A histidine on a helix of the bacterial ribonuclease VapC was the most distinctive residue of the site studied here, its ring offering both a flat face for packing and nitrogens for hydrogen bonding. The site also held two phenylalanines, an alanine and a proline, together with a lysine and an aspartate. Mutants of a 76-residue helical minibinder were compared at this site, each with the best design so far. All structures and outcomes were computed, so statements about binding describe the quality of a predicted interface and rest on no experiment.

The target sequence was: MYLLDTNICIYIINNSPLKVVQHIKTLNPHQIKLSAISLAELEYGVSKSRHREQNRQALVHFASAFDILAFTDRDAEVYGLLRAALERKGRIIGPYDLEIAAQAVSRKLTLVSNNTAEFSRIPNLKLENWV

The starting binder sequence was: MSKKERLKKLAEEKAQQFLEISGLKSPEEDFIADLMLFAAERAIKSGDSEFIDSVEEWIKEKFPAFVKRYRRMKAQ

Co-folded model of the target and the binder:
């Protein structure tokens, strides 16, 4: 079971890089999850776009294929633990990225990201790079 | 009808219905339609009964959810 980070979602929506798009097509689509946090970032991108209607259609077509995971109280507990541990080590991860990683850890999902250097610092996170 | 034939028919029917709803001309222009056809093809070629069943279930679950979300988008 995979959770896509926001950048991977953007790659698939834009049909580039081709490696990412081809890889997702080899999987059972039932295995792919999206974060509500990523969806919020994508909706922001649509709302600020000069091509709002076109980009909203692309987002709806992409996001409707997969389950969208809410950020729950259980995810929030994991987020707090991860953030405190990283801060004690002087390591900062963007808050949206950390929330998505917390969902992956909390729910035992493999996070898919091209930013493996940042995410590899998170304990118990299964991580793949499809780029 | 075999599982393989049922899945192929389901994927083709839902992809076509989706194109009609969205107004797009071909499955390659629509991520969901393209994914349904490609996932069905991969599952059928695998011969894995569990994979075939999983893709069929995914199509049946996601098509109504897509229609509902698409109609909500158009109502705005």
């Amino acid at each position: 079971m995979y959770l896509l980070d926001t950048n991977i979602c953007i790659y698939i929506i834009n049909n580039s890089p081709l490696k990412v798009v081809q890889h997702i097509k080899t999987l059972n689509p039932h295995q792919i999850k999206l974060s509500a946090i990523s969806l919020a970032e994508l909706e922001y991108g649509v709302s600020k776009s000069r091509h709002r209607e076109q980009n909203r259609q692309a987002l709806v077509h992409f996001a409707s294929a997969f389950d969208i995971l809410a950020f729950t109280d259980r995810d929030a507990e994991v987020y707090g633990l991860l953030r405190a541990a990283l801060e004690r080590k002087g390591r900062i991860i963007g808050p949206y990225d950390l929330e998505i990683a917390a969902q992956a850890v909390s729910r035992k999902l493999t996070l898919v990201s091209n930013n493996t250097a940042e995410f590899s610092r998170i304990p118990n996170l299964k991580l793949e790079n499809w780029v | 009808m075999s599982k393989k034939e049922r899945l192929k028919k389901l994927a083709e029917e839902k992809a076509q219905q989706f194109l009609e709803i969205s107004g797009l001309k071909s499955p390659e222009e629509d991520f969901i339609a393209d994914l349904m056809l490609f996932a069905a093809e991969r599952a059928i070629k695998s011969g894995d009964s569990e994979f075939i069943d999983s893709v069929e279930e995914w199509i049946k679950e996601k098509f109504p959810a897509f229609v509902k979300r698409y109609r909500r988008m158009k109502a705005q």

The first mutant, K62S, altered the binder's third helix, where Lys62 lay against target Ala65 and Phe66 and formed a salt bridge with Asp67. It underperformed the starting design in silico and could not be placed on the target with confidence. Serine probably supplied neither the long aliphatic stem used for packing nor the charge that paired with the aspartate.

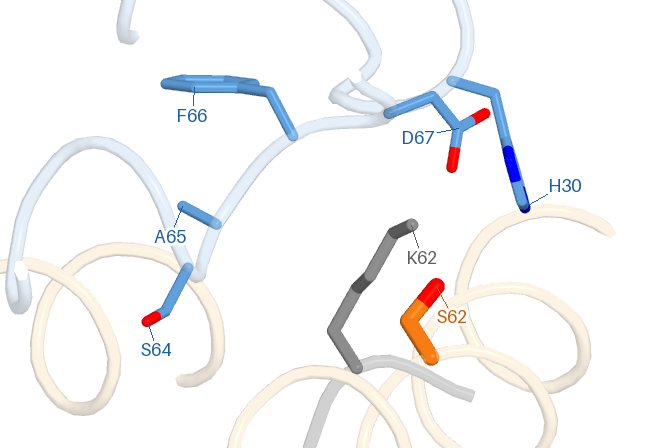
K62S is shown near target Ala65, Phe66 and Asp67, with the old side chain in gray, the new one in orange and target residues in blue. These views use one predicted model apiece and draw its polar contacts as dashes; a bond that most other predictions lack is treated as absent in the text.

In the second helix, F31R replaced a phenylalanine that contacted target Ile12, Phe62, Ala65 and Phe66. This mutant was expected to be a weaker binder than the starting design. No reliable binding mode emerged, which suggested that the interface, as it then stood, depended on the ring's contact with this nonpolar patch.

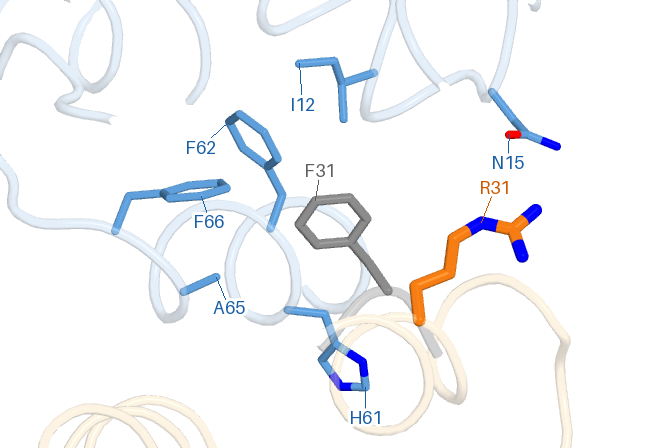
F31R is laid onto the earlier design's pose, beside target Ile12, Phe62, Ala65 and Phe66.

Further along that helix, R42I changed an arginine that only grazed target Lys25. The mutation was predicted to be damaging, and the position of the binder became uncertain. So marginal a contact did not explain the loss, and the starting design was retained.

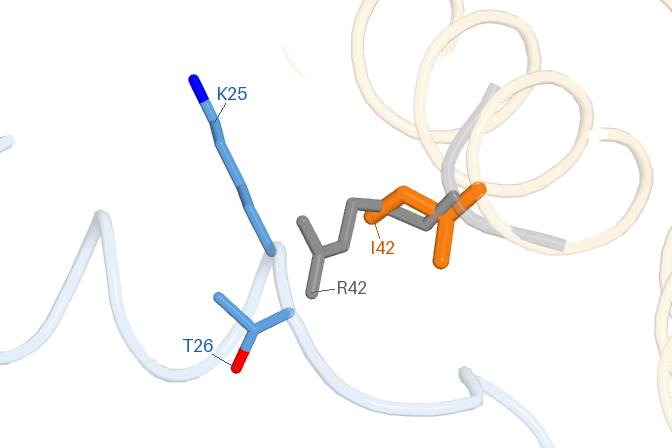
R42I is shown with target Lys25 and Thr26.

A39F put an aromatic ring in place of a second-helix methyl group that rested on target Pro29. The mutant outperformed the starting design by a wide margin in silico and became the best design so far. Phe39 reached target Ile24 and Lys25 as well as Pro29, probably filling space that alanine had left open. Nearby, binder Arg42 gained hydrogen bonds to the target backbone at Lys25 and Leu27. Binder Ile32 also exchanged target His61 for Ala65, while binder Leu35 lost contact with target Pro29 and Phe66.

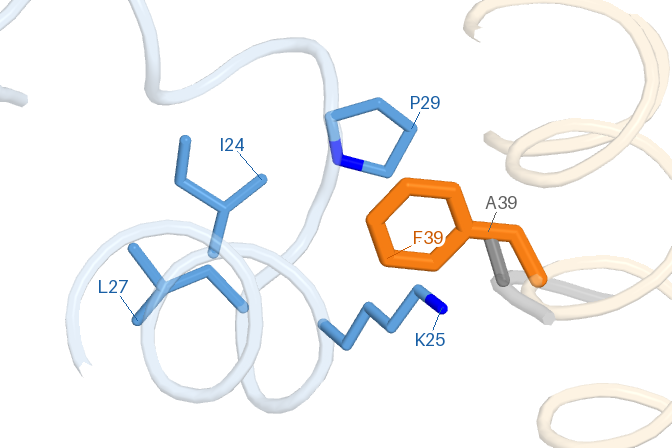
A39F is shown with target Ile24, Lys25, Leu27 and Pro29.

With Phe39 carried forward, F51H altered a third-helix residue that leaned on target Asn28. A much weaker binder was predicted, with no dependable arrangement of the complex. Histidine retained a flat ring but was smaller and more polar, so the size or hydrophobicity of phenylalanine may have mattered here.

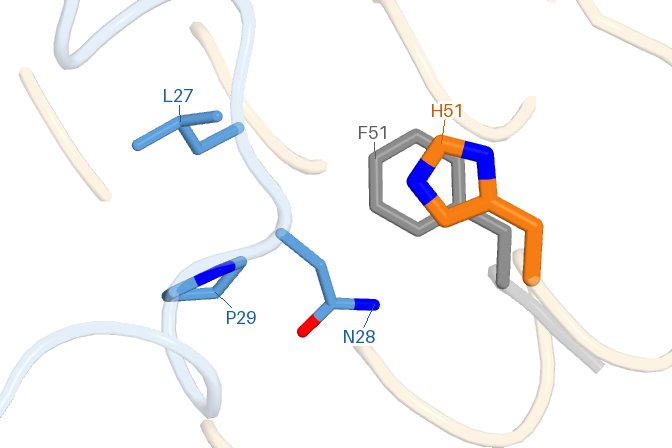
F51H is shown beside target Leu27, Asn28 and Pro29.

The next mutation, F18V, lay in the first helix. Binder Phe18 had touched target His61 in the starting design but had no stable target contact in the best design so far. The change was predicted to be highly advantageous and was kept. Val18 only brushed His61, but binder Ser22 gained a hydrogen bond to that histidine. The benefit was plausibly indirect, with removal of a bulky ring letting a neighbouring polar group approach the target.

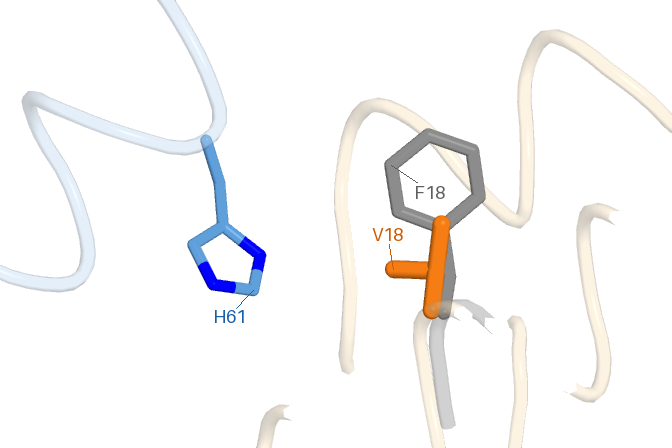
F18V is shown with target His61.

D30S shortened a binder loop residue that both hydrogen-bonded to target His61 and lay against it. The resulting design was expected to be a stronger binder, and Ser30 joined Val18 and Phe39 in the best design so far. Serine preserved both interactions, so neither required a negative charge. Elsewhere, the backbone of binder Ser22 gained a hydrogen bond to target Gln57, and binder Leu35 and Trp58 came to rest on target Phe66 and Ala65, respectively. A small neutral residue may have allowed the surfaces to settle closer together.

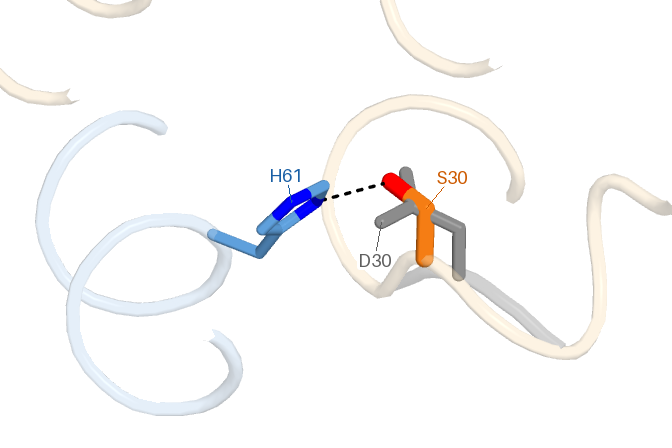
D30S is shown next to target His61.

In the third helix, E57S removed a glutamate that lay alongside target His30. The prediction was essentially unchanged, and the mutation was not adopted. Ser57 scarcely reached His30, while the backbone of binder Trp58 gained a hydrogen bond to it, perhaps offsetting the reduced packing.

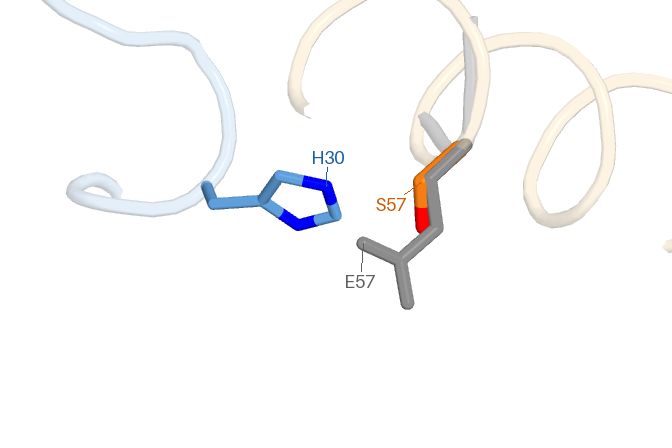
E57S is shown with target His30.

D34N neutralised the second-helix aspartate that formed a salt bridge with target Lys25. It was predicted to be tolerated, without an advantage that would displace Asp34. Asn34 hydrogen-bonded to the same lysine, and binder Leu35 lost its contact with target Phe66. The charge pair therefore appeared to contribute little.

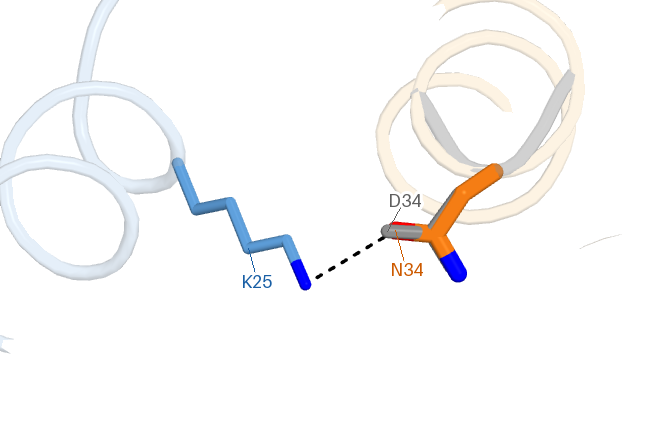
D34N is shown with target Lys25.

F31R was then made in the design carrying Val18, Ser30 and Phe39, where binder Phe31 still contacted target Ile12, Phe62, Ala65 and Phe66. This time the mutant performed about as well as its parent in silico, although Phe31 was kept. Arg31 lay against target Ile12, Val21 and Phe62 and hydrogen-bonded to the Ile12 backbone, despite approaching the like charge of Lys25. Its aliphatic stem seemed to stand in for part of the ring. An interface improved elsewhere could probably absorb a change that the starting design could not, though no single retained mutation could be credited.

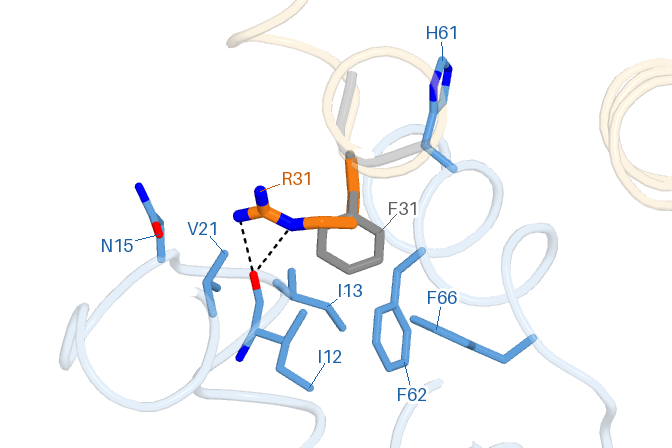
F31R is shown among target Ile12, Val21, Phe62 and Phe66.

W58S removed a third-helix indole that covered target Pro29, His30 and Ala65 and hydrogen-bonded to the Ala65 backbone. The mutation was predicted to be severely damaging, and it left no trustworthy model of the complex. Serine was presumably too short to reproduce this combination of broad packing and a directed hydrogen bond.

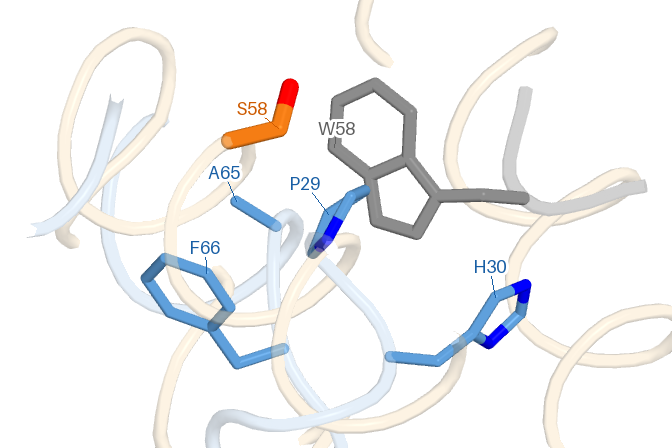
W58S is laid onto the earlier design's pose, with target Pro29, His30, Ala65 and Phe66.

On the same helix, F66D replaced the binder's own Phe66, which sat against target Val60, His61 and Ser64. In silico, the mutant greatly underperformed the best design so far. Asp66 hydrogen-bonded to target Ser64 but lost the ring's packing. Binder Phe31 gained contact with target His61, while binder Ser22 lost its backbone hydrogen bond to target Gln57. The new polar bond was probably poor compensation for uncovering the target helix and bringing a carboxylate up to it.

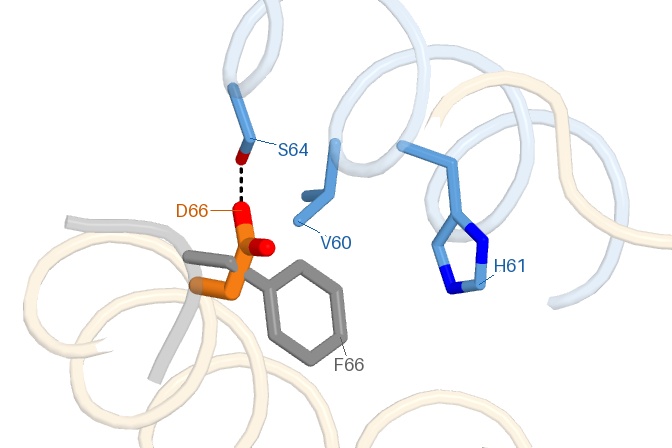
F66D is shown with target Val60, His61 and Ser64.

D34T placed a short, branched side chain where the binder's aspartate paired with target Lys25. Binding was expected to be about the same, and Asp34 stayed. Thr34 made no persistent contact with the target, and binder Leu35 no longer touched Lys25. Even a hydrogen bond from position 34 thus seemed dispensable.

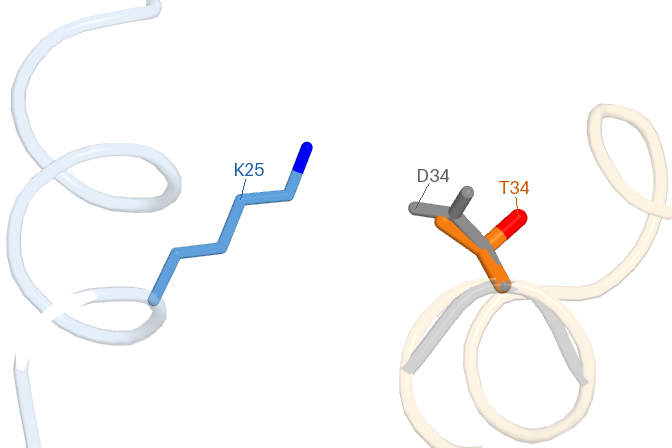
D34T is shown near target Lys25.

F51N exchanged the binder ring that rested on target Asn28 for a small amide. This mutant was expected to be a far weaker binder. Asn51 hardly met Asn28, binder Ser22 lost its hydrogen bond to target His61, and binder Tyr70 lost both its hydrogen bond to target Gln57 and its packing against Val60. New contacts from binder Lys62 to target Ser64 and the Phe66 backbone did not compensate, nor did a salt bridge from binder Arg69 to target Glu43. Together with F51H, this suggested that a large nonpolar residue at position 51 helped to seat the binder as a whole.

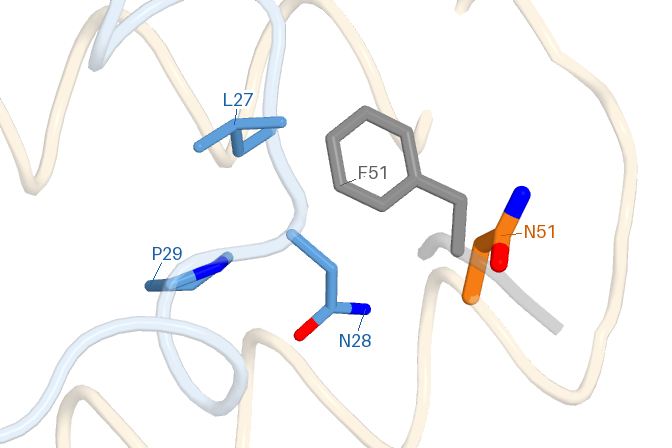
F51N is shown beside target Leu27, Asn28 and Pro29.

E57R reversed the charge of the binder glutamate adjoining target His30. The reversal was predicted to be tolerated but brought no clear gain, and it was not retained. Arg57 made only glancing contact with His30, while binder Trp58 gained a backbone hydrogen bond to that residue and lost its packing against target Ala65. Acidic, neutral and basic residues had fared alike, implying little charge preference here.

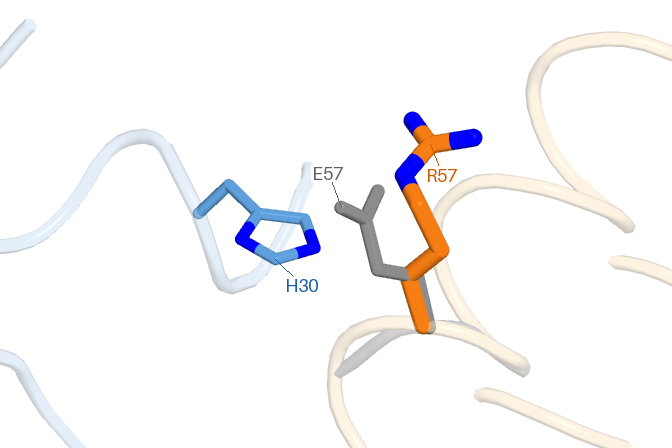
E57R is shown with target His30.

D34E lengthened the binder's acidic partner for target Lys25 by a methylene group. The mutant was roughly level with the best design so far in silico, so aspartate remained. Glu34 kept the salt bridge, with the flexible lysine presumably accommodating the extra length.

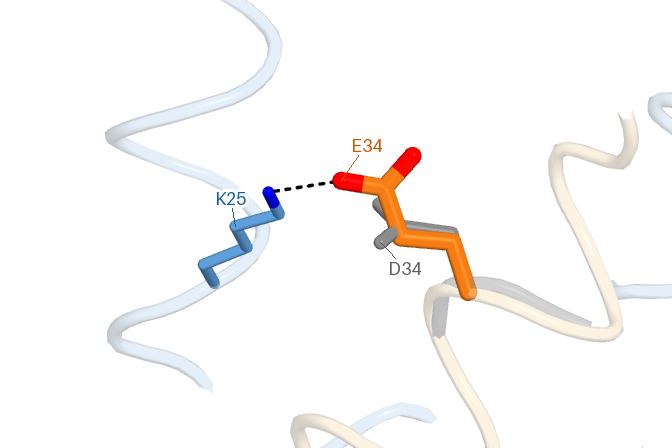
D34E is shown with target Lys25.

F66Y added a hydroxyl to the binder ring lying on target Val60, His61 and Ser64. Neither appreciably stronger nor weaker binding was expected, and phenylalanine was kept. Tyr66 preserved the packing and hydrogen-bonded to His61. However, binder Ser22 lost its hydrogen bonds to target Gln57 and His61, and binder Tyr70 lost its bond to Gln57. These changes may have cancelled out, and the contrast with F66D pointed to the ring as the useful feature.

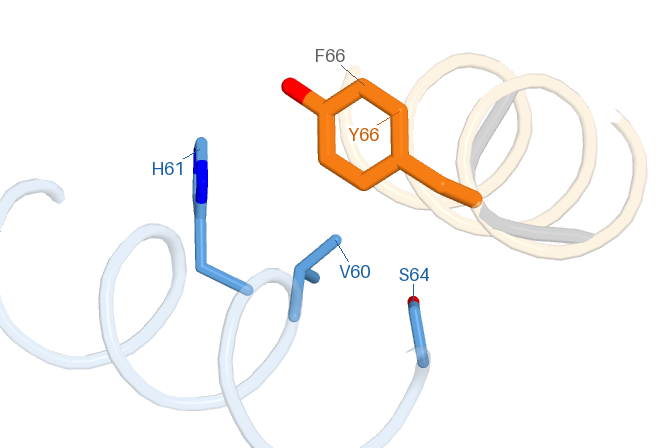
F66Y is shown with target Val60, His61 and Ser64.

The best design overall was F18V+D30S+A39F, which far outperformed the starting design in silico and had a confidently predicted interface.

Its sequence was: MSKKERLKKLAEEKAQQVLEISGLKSPEESFIADLMLFFAERAIKSGDSEFIDSVEEWIKEKFPAFVKRYRRMKAQ

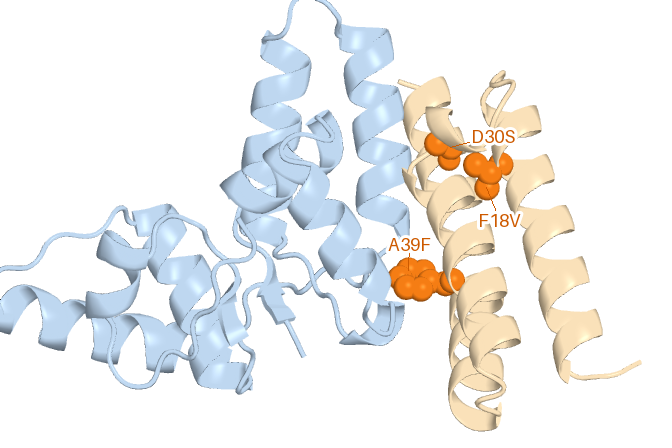
The whole final complex is shown with the target in pale blue, the binder in pale orange and the side chains that differ from the start as orange spheres.

Taken together, the predictions favoured a binder that covered this site with large, mostly aromatic side chains. Binder Phe39, Phe51 and Trp58 engaged the target stretch from Ile24 to His30, with Trp58 also bridging to Ala65, while phenylalanine or tyrosine at binder position 66 covered target Val60, His61 and Ser64. Long basic residues were preferred to the replacements tested at binder positions 42 and 62, where arginine ultimately bonded to the target backbone and lysine paired with target Asp67. Near target His61, the predictions favoured smaller residues at binder positions 18 and 30, namely valine and a serine that preserved the hydrogen bond.

Binder positions 34 and 57 accepted every substitution tried. Phenylalanine was the safer choice at position 31, since arginine was tolerated only in the improved background. Above all, the predictions argued against trading the rings at binder positions 51, 58 and 66 for smaller, more polar side chains, even where the exchange offered a new hydrogen bond.